# Mutations in a minibinder against aphid thioredoxin domain-containing protein 17

The binder covered a surface of thioredoxin domain-containing protein 17 from Aphidomorpha where a small hydrophobic patch on a helix lay among charged side chains, next to a strand and its neighboring loops. All complexes were computed models, and every effect on binding was estimated from them rather than measured.

Target sequence: MVHSHRTKNYDEFMALMKTLEESKQKTFVVFTGTPNESGESWCSDCVIADPVIKKQIEHNEEHLKDTNIVYAQVGTREEWKNNNDNPFKLDKKIRLQFLPTLLRWGTLHKLQVEECLKPDLLNMIFEDTEDDS

Starting binder, 73 residues: SEEIRQIIRDYLARDKTLDIQIRYMQRKKAETAAAGKGTPAVEARFDDAIALLQKSKQGNYNLFLRLMAAALQ

In silico complex, binder last:
Amino acid sequence: MVHSHRTKNYDEFMALMKTLEESKQKTFVVFTGTPNESGESWCSDCVIADPVIKKQIEHNEEHLKDTNIVYAQVGTREEWKNNNDNPFKLDKKIRLQFLPTLLRWGTLHKLQVEECLKPDLLNMIFEDTEDDS
Amino acid sequence: SEEIRQIIRDYLARDKTLDIQIRYMQRKKAETAAAGKGTPAVEARFDDAIALLQKSKQGNYNLFLRLMAAALQ
Repeated sequence: MVHSHRTKNYDEFMALMKTLEESKQKTFVVFTGTPNESGESWCSDCVIADPVIKKQIEHNEEHLKDTNIVYAQVGTREEWKNNNDNPFKLDKKIRLQFLPTLLRWGTLHKLQVEECLKPDLLNMIFEDTEDDS
Repeated sequence: SEEIRQIIRDYLARDKTLDIQIRYMQRKKAETAAAGKGTPAVEARFDDAIALLQKSKQGNYNLFLRLMAAALQ
């Protein structure tokens, strides 16, 4: 069973991640823009990537058993664009540069923007890729 | 400065990660071929993913250069 979580801001995200780190379960994070009041996303790349990521999670369900997937909203367009004070950009463990970003929490492995659209790359990040370490 | 050091660290971390990912995809391609499952379509999918990661390495370097130029003004 894959456990999905959603967070709306940095404080909520950090509180959740503290709890998930204690579980020692694998955790993946998908960073996306925060939808407006109408539910519309300003991040067109995030909108395109969302169904591809979810489909590949379903495809990899056996590998992802007892894994956490966190869908983290990082801000409105105004809170993200040209804003170097966004806490997701400042955090030394995240250093978020682009949306969408899919990463395995606690590792160097991440996919950014159009990399999130390639099923073979999604399969790669969902599998264990530590052979070259 | 701390800004410049951060720009360099971000570049190096991403570049290293991309190299790891390229090597992983090259290994998966070789393993698939060795298993007799490397049809032209499968080989093309691996090549496309590798090419995209290689393009991302160039994009990351270009971003690094732009950030450094701005920080040094």

At the start, binder Y24 and M25 in helix 1 and A49 and L53 in helix 2 covered the patch formed by target L121 and M124. Around it, binder R14, K28 and R45 formed salt bridges with target E115, E127 and D120, respectively. Each step mutated the running best, and its mutations were carried forward only if the variant ranked higher.

## Step 1: R14->F and K28->A

The variant with R14->F and K28->A ranked far lower than the starting design. Binder R14 had hydrogen-bonded to target Q112 and the K110 backbone and paired with target E115, while binder K28 had paired with target E127. Neither new side chain could supply such polar contacts. The variant could not be placed reliably on the target, and the cost of each mutation remained unknown.

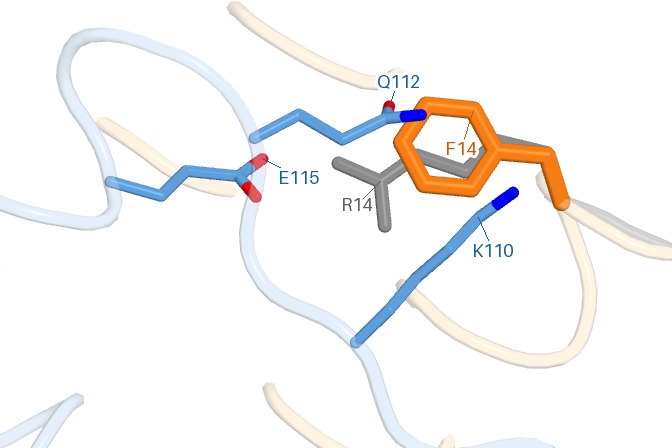
R14->F, with the variant laid onto the earlier pose, showing the old side chain in gray, the new one in orange and target K110, Q112 and E115 in blue. Dashes in these pictures mark polar contacts in a single prediction; only those that persist from model to model count as bonds in the text.

## Step 2: L52->G

L52->G left the ranking essentially unchanged. The leucine had rested against target E114, E115 and K118, whereas glycine only grazed the latter two. A salt bridge appeared between binder D48 and target K118, although some helix 1 contacts disappeared. The leucine's packing thus seemed dispensable in this design.

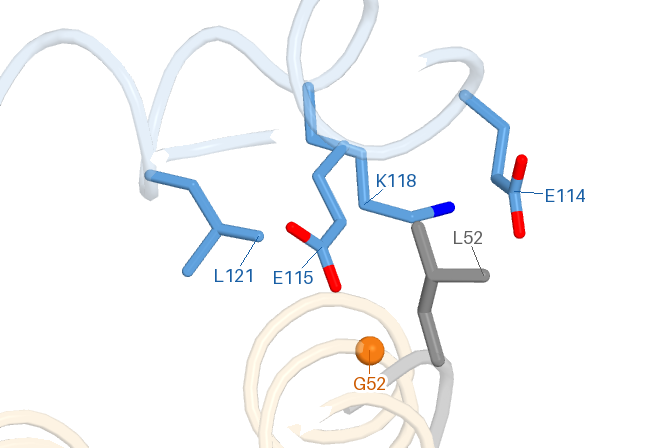
L52->G beside target E114, E115, K118 and L121.

## Step 3: L52->N

The calculation disfavored L52->N. Asparagine made only marginal contact with target E114, E115, K118 and L121. Since glycine had been tolerated, lost packing alone was an unlikely cause. The polar amide may have been partly shielded from water without gaining a hydrogen bond in return.

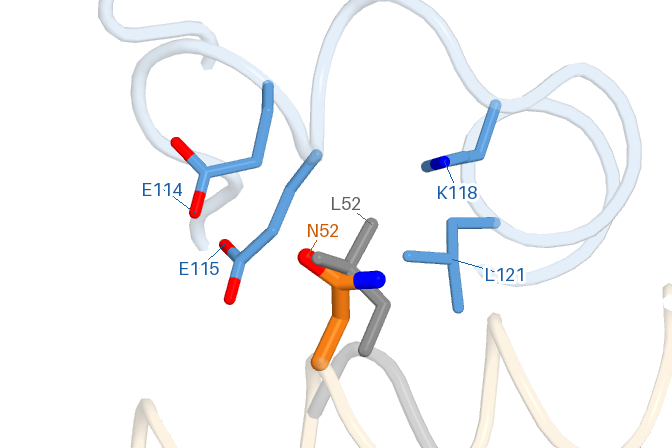
L52->N with target E114, E115, K118 and L121.

## Step 4: D10->S

With D10->S, the design ranked about level with the running best. The aspartate in helix 1 had only brushed target R95 and Q97, and serine made no lasting contact, consistent with a peripheral position whose charge contributed little.

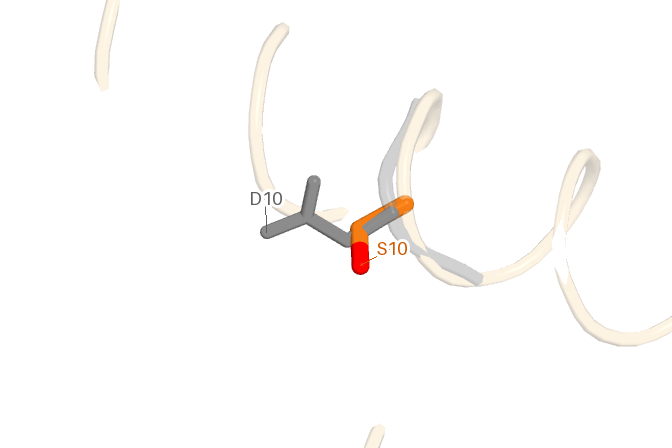
D10->S, with the old binder laid onto the new pose and no target residue near enough to be drawn.

## Step 5: M25->I

M25->I ranked higher and became the running best. Methionine had lain against target D120, L121 and M124, and isoleucine retained the two hydrophobic partners. The pose shifted, bringing binder F46 onto target D120 and binder L63 onto target Q97, while contacts including the salt bridge from binder R23 to target D132 were lost. The less flexible, branched side chain may have seated the helices better over the patch.

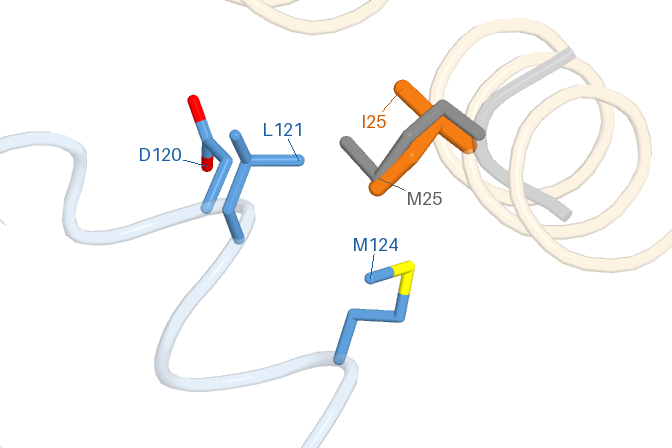
M25->I against target D120, L121 and M124.

## Step 6: Y24->L and L52->E

Together, Y24->L and L52->E were disfavored. Binder Y24 had covered target M124 and hydrogen-bonded to target E127; leucine, which has no hydroxyl, met target H109 instead in a shifted pose. Glutamate at position 52 kept contact with target K118 and L121 but not with E114 and E115, which may have repelled it. Either mutation could have caused the decline.

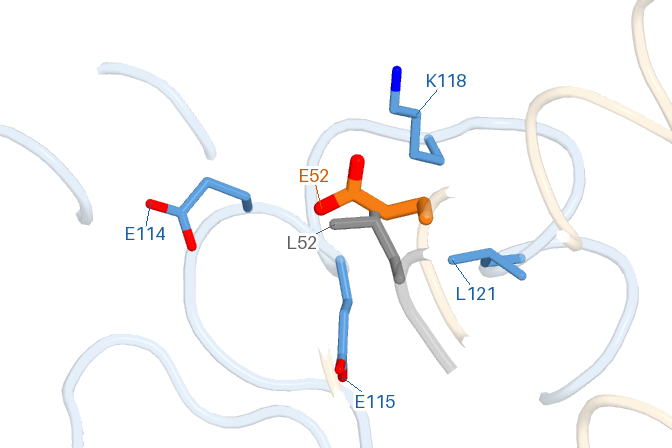
L52->E near target E114, E115, K118 and L121.

## Step 7: L63->Q

L63->Q made no appreciable difference to the ranking. Glutamine lay against target Q97 as leucine had, suggesting that this contact between helix 2 and a target loop did not require a hydrophobic side chain.

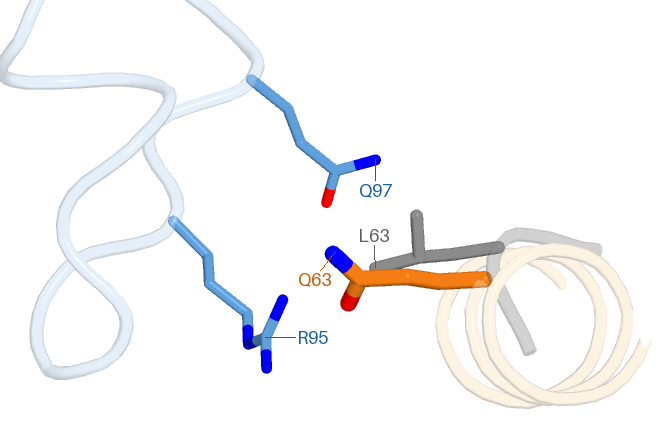
L63->Q beside target R95 and Q97.

## Step 8: K55->R

The calculation was indifferent to K55->R. Lysine had no persistent partner in this model, while the longer arginine reached target E114 and formed a salt bridge. Ion pairs compete with hydration, which may explain why the added contact brought no predicted benefit.

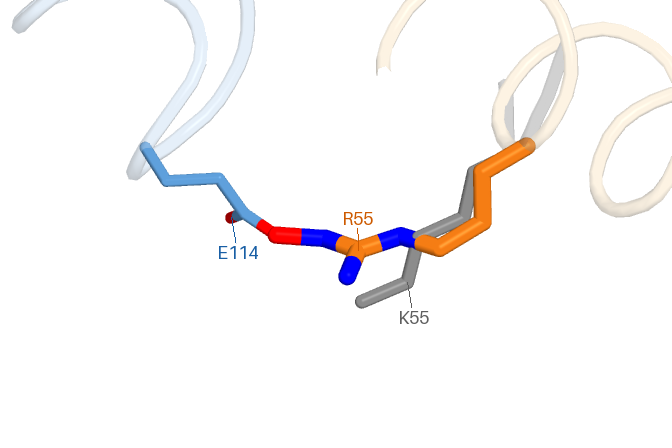
K55->R and target E114.

## Step 9: L52->N in the I25 background

L52->N, now made in the design carrying I25, again ranked lower. Leucine's packing against target E114, E115, K118 and L121 gave way to glancing contacts. Binder D48 gained the salt bridge to target K118 seen earlier with glycine, but that was evidently not enough to offset the asparagine.

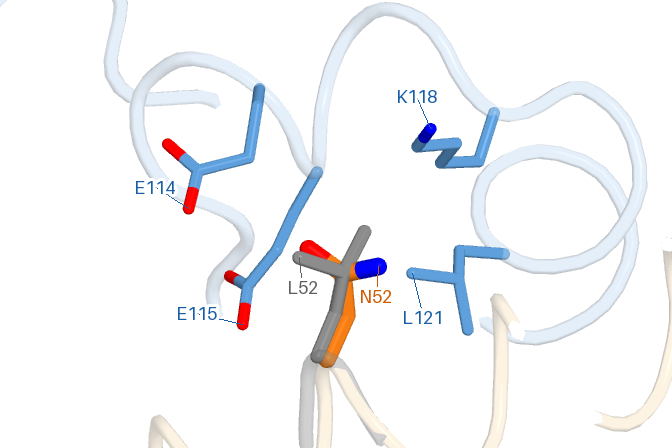
L52->N among target E114, E115, K118 and L121.

## Step 10: L52->F

L52->F was strongly disfavored. Phenylalanine touched the same target residues as leucine, but the pose shifted. In helix 1, binder R14 and T17 lost their packing against target K110 and H109, respectively, although R14 gained polar contacts with target Q112 and E115. The ring may have been too bulky for the original arrangement, but the contacts alone did not explain so large a drop.

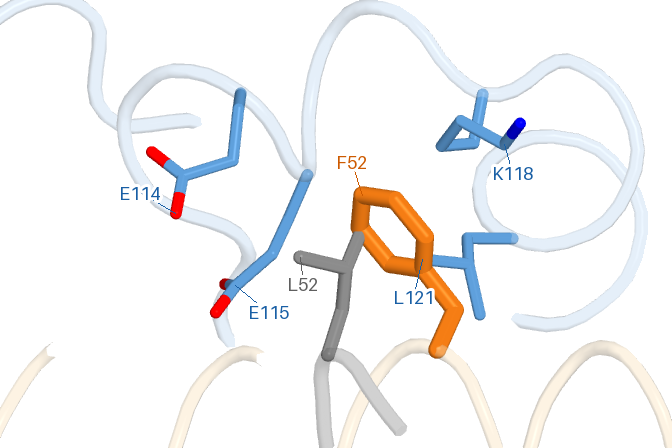
L52->F against target E114, E115, K118 and L121.

## Step 11: A49->S

The A49->S variant ranked on a par with the running best. Serine sat against target L121 just as alanine had. It was probably small enough to fit this part of helix 2 despite its added hydroxyl.

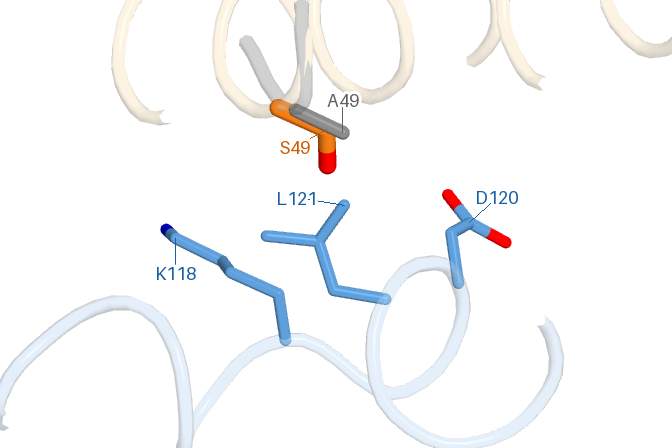
A49->S near target K118, D120 and L121.

## Step 12: A13->F

A13->F lowered the ranking. Alanine in helix 1 had scarcely reached target L108, whereas phenylalanine packed against it, and binder R14 gained bonds to target E115 and the K110 backbone. Binder L63, however, lost contact with target Q97. These mostly attractive changes offered no clear explanation for the result.

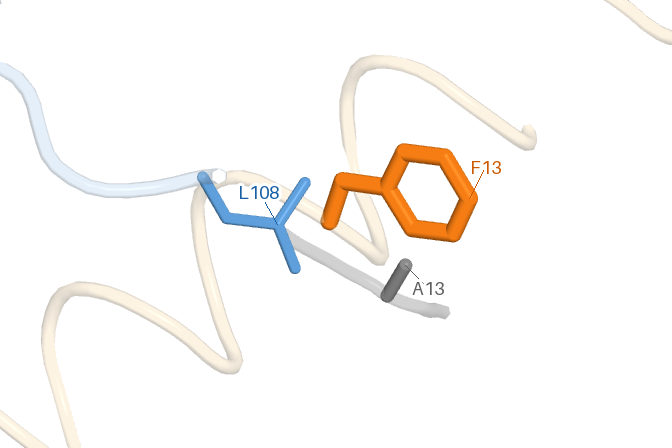
A13->F beside target L108.

## Step 13: I20->M and I25->V

The combination of I20->M and I25->V ranked below the running best. Binder position 20 remained at the fringe, hardly in contact with target E130. Valine at position 25, one carbon smaller than isoleucine, loosened the packing on target L121 and M124. Poorer coverage of the patch was the likelier cause, although neither mutation was tested alone.

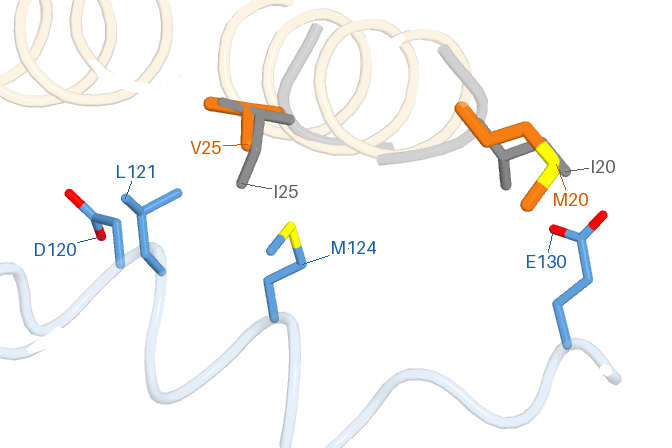
I25->V and I20->M with target D120, L121, M124 and E130.

## Step 14: L63->K

L63->K was disfavored by the calculation. Lysine preserved the packing against target Q97 and even added a hydrogen bond to it. Because neutral glutamine had been tolerated, the penalty may have come from placing a positive charge near target R95.

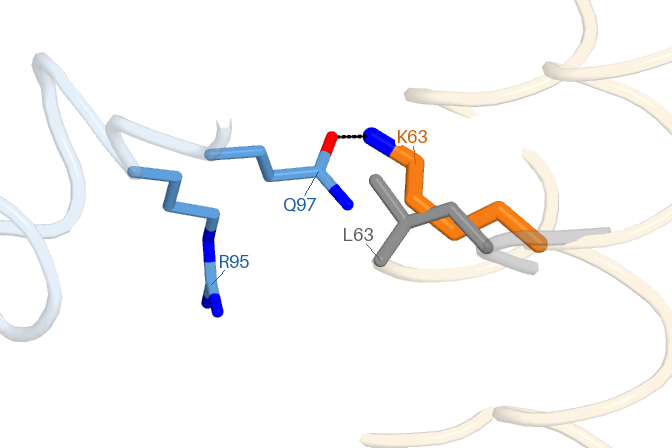
L63->K next to target R95 and Q97.

## Step 15: I20->K and D47->K

The calculation favored I20->K with D47->K, and both entered the running best. Binder I20 had only skimmed target E130, and neither D47 nor the new lysines held a steady contact, so direct interactions did not explain the gain. A more positive binder may have suited the largely acidic surface, or removing an exposed hydrophobic group may have helped. The two contributions were not separated.

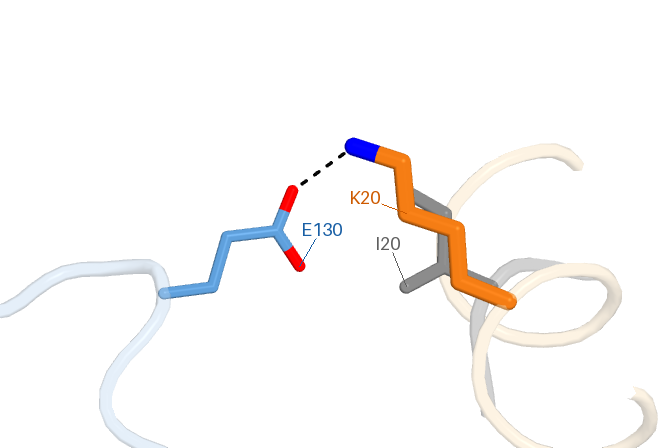
I20->K and target E130.

## Step 16: L52->R and K55->L

Introducing L52->R and K55->L gave a lower-ranked design. Arginine retained leucine's packing on target E115 and L121 but lost that on E114 and the like-charged K118. Binder K55 paired with target E114 in the current running best, and leucine removed that salt bridge. Either loss could have mattered, and a new bridge from binder D48 to target K118 did not make up the difference.

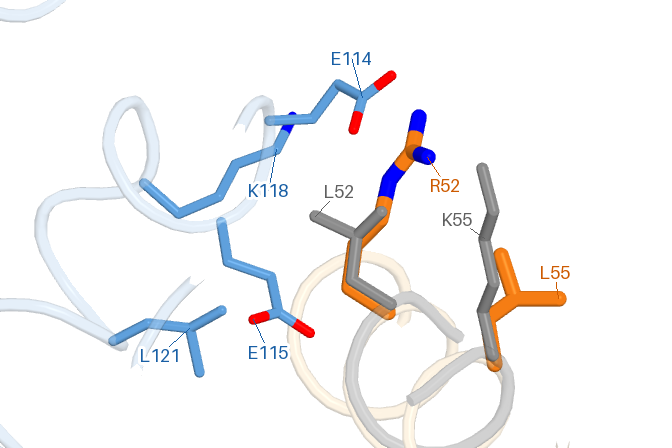
L52->R and K55->L with target E114, E115, K118 and L121.

## Step 17: L53->V and L67->Y

L53->V with L67->Y ranked far lower. The shorter valine nearly lost touch with target L121, and tyrosine gave up leucine's packing on target R95. Binder I25 and F46, which both lay against target D120 in the running best, lost those contacts too. This suggested a disturbance at the center of the interface, though it could not be assigned to one mutation.

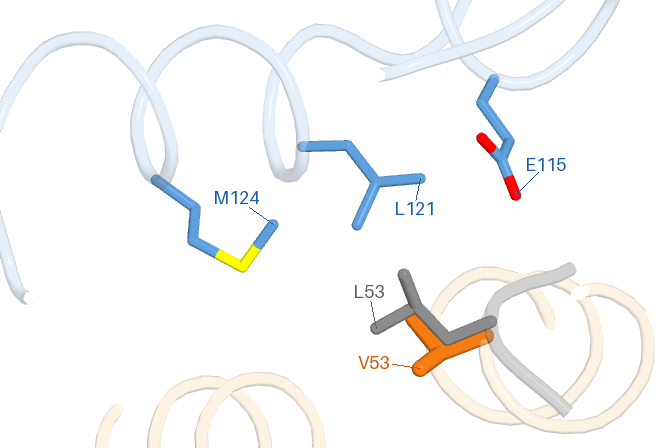
L53->V near target E115, L121 and M124.

## Step 18: L63->D and L67->E

L63->D and L67->E together neither raised nor lowered the ranking appreciably. Aspartate hydrogen-bonded to target Q97 and glutamate formed a salt bridge with target R95, each replacing a leucine's packing. Complementary polar contacts apparently served about as well as hydrophobic ones along this loop.

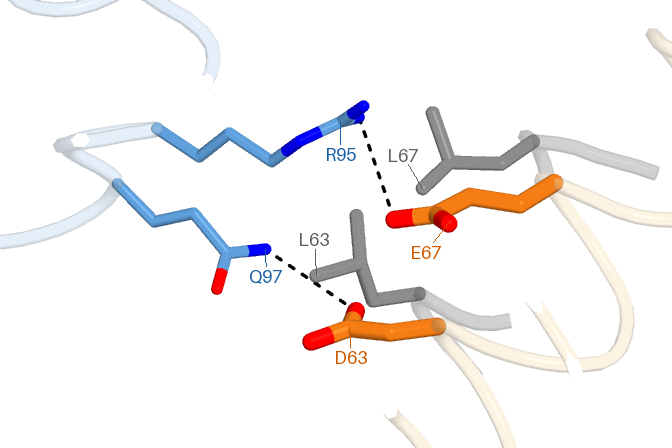
L63->D and L67->E beside target R95 and Q97.

## Step 19: K20->R and R45->W

The pair K20->R and R45->W was disfavored. Arginine at position 20 gained salt bridges to target D128 and E130, but tryptophan lost the packing and salt bridge that binder R45 had made with target D120. Binder F46 also left target D120, and binder L52 left target L121. The losses near the patch plausibly outweighed the gains at the edge.

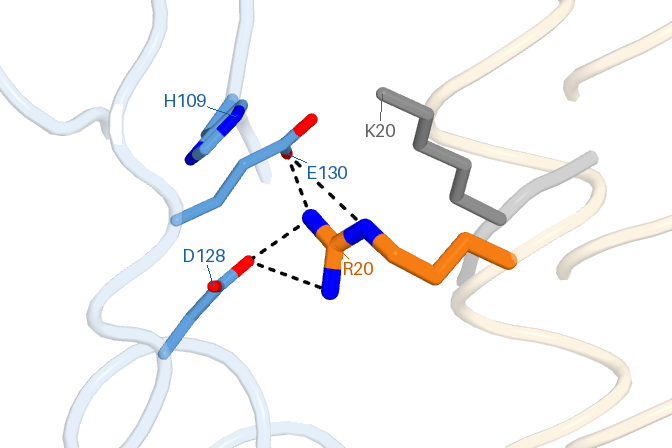
K20->R with target H109, D128 and E130.

## The final design

The best design overall came from step 15 and carried M25->I, I20->K and D47->K. It ranked far higher than the start, and its interface was predicted with confidence.

Final binder: SEEIRQIIRDYLARDKTLDKQIRYIQRKKAETAAAGKGTPAVEARFKDAIALLQKSKQGNYNLFLRLMAAALQ

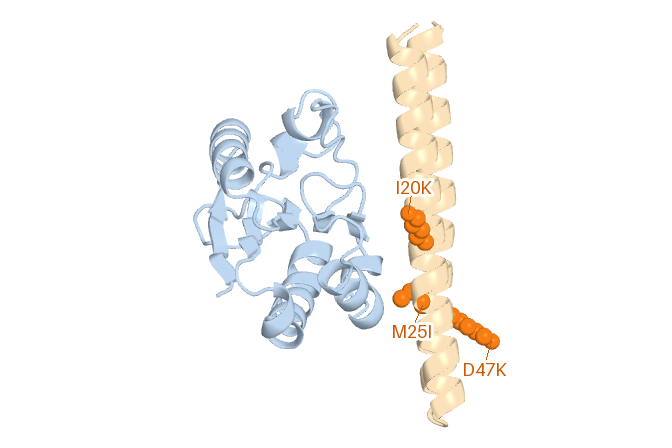
The whole final complex, with the target in pale blue, the binder in pale orange and the side chains changed by I20->K, M25->I and D47->K as orange spheres.

## What this target wanted from a binder

The predictions favored close hydrophobic coverage of target L121 and M124, with isoleucine at binder position 25, leucine at 52 and 53, and a small residue at 49. Binder Y24 suited the boundary, covering target M124 while hydrogen-bonding to target E127. Around this center, binder R45, K55 and S56 supplied positive or hydrogen-bonding partners for target D120, E114 and E115, respectively, and binder R14 and T17 lay along target L108 to K110. Lysines at binder positions 20 and 47 were favored as a pair, despite making no steady contact.

The calculations argued against asparagine and especially phenylalanine at binder position 52, although glycine was tolerated, and against phenylalanine at 13. Binder position 63 accepted glutamine, and 63 and 67 accepted acidic residues together, but lysine at 63 was disfavored. Designs that shortened binder I25 or L53 to valine, put a charge at 52, or replaced R14, Y24, K28 or R45 also ranked lower, though each carried a second mutation. Overall, the predictions favored preserving the fit over the hydrophobic patch, while extra salt bridges at its edges did not reliably improve predicted binding.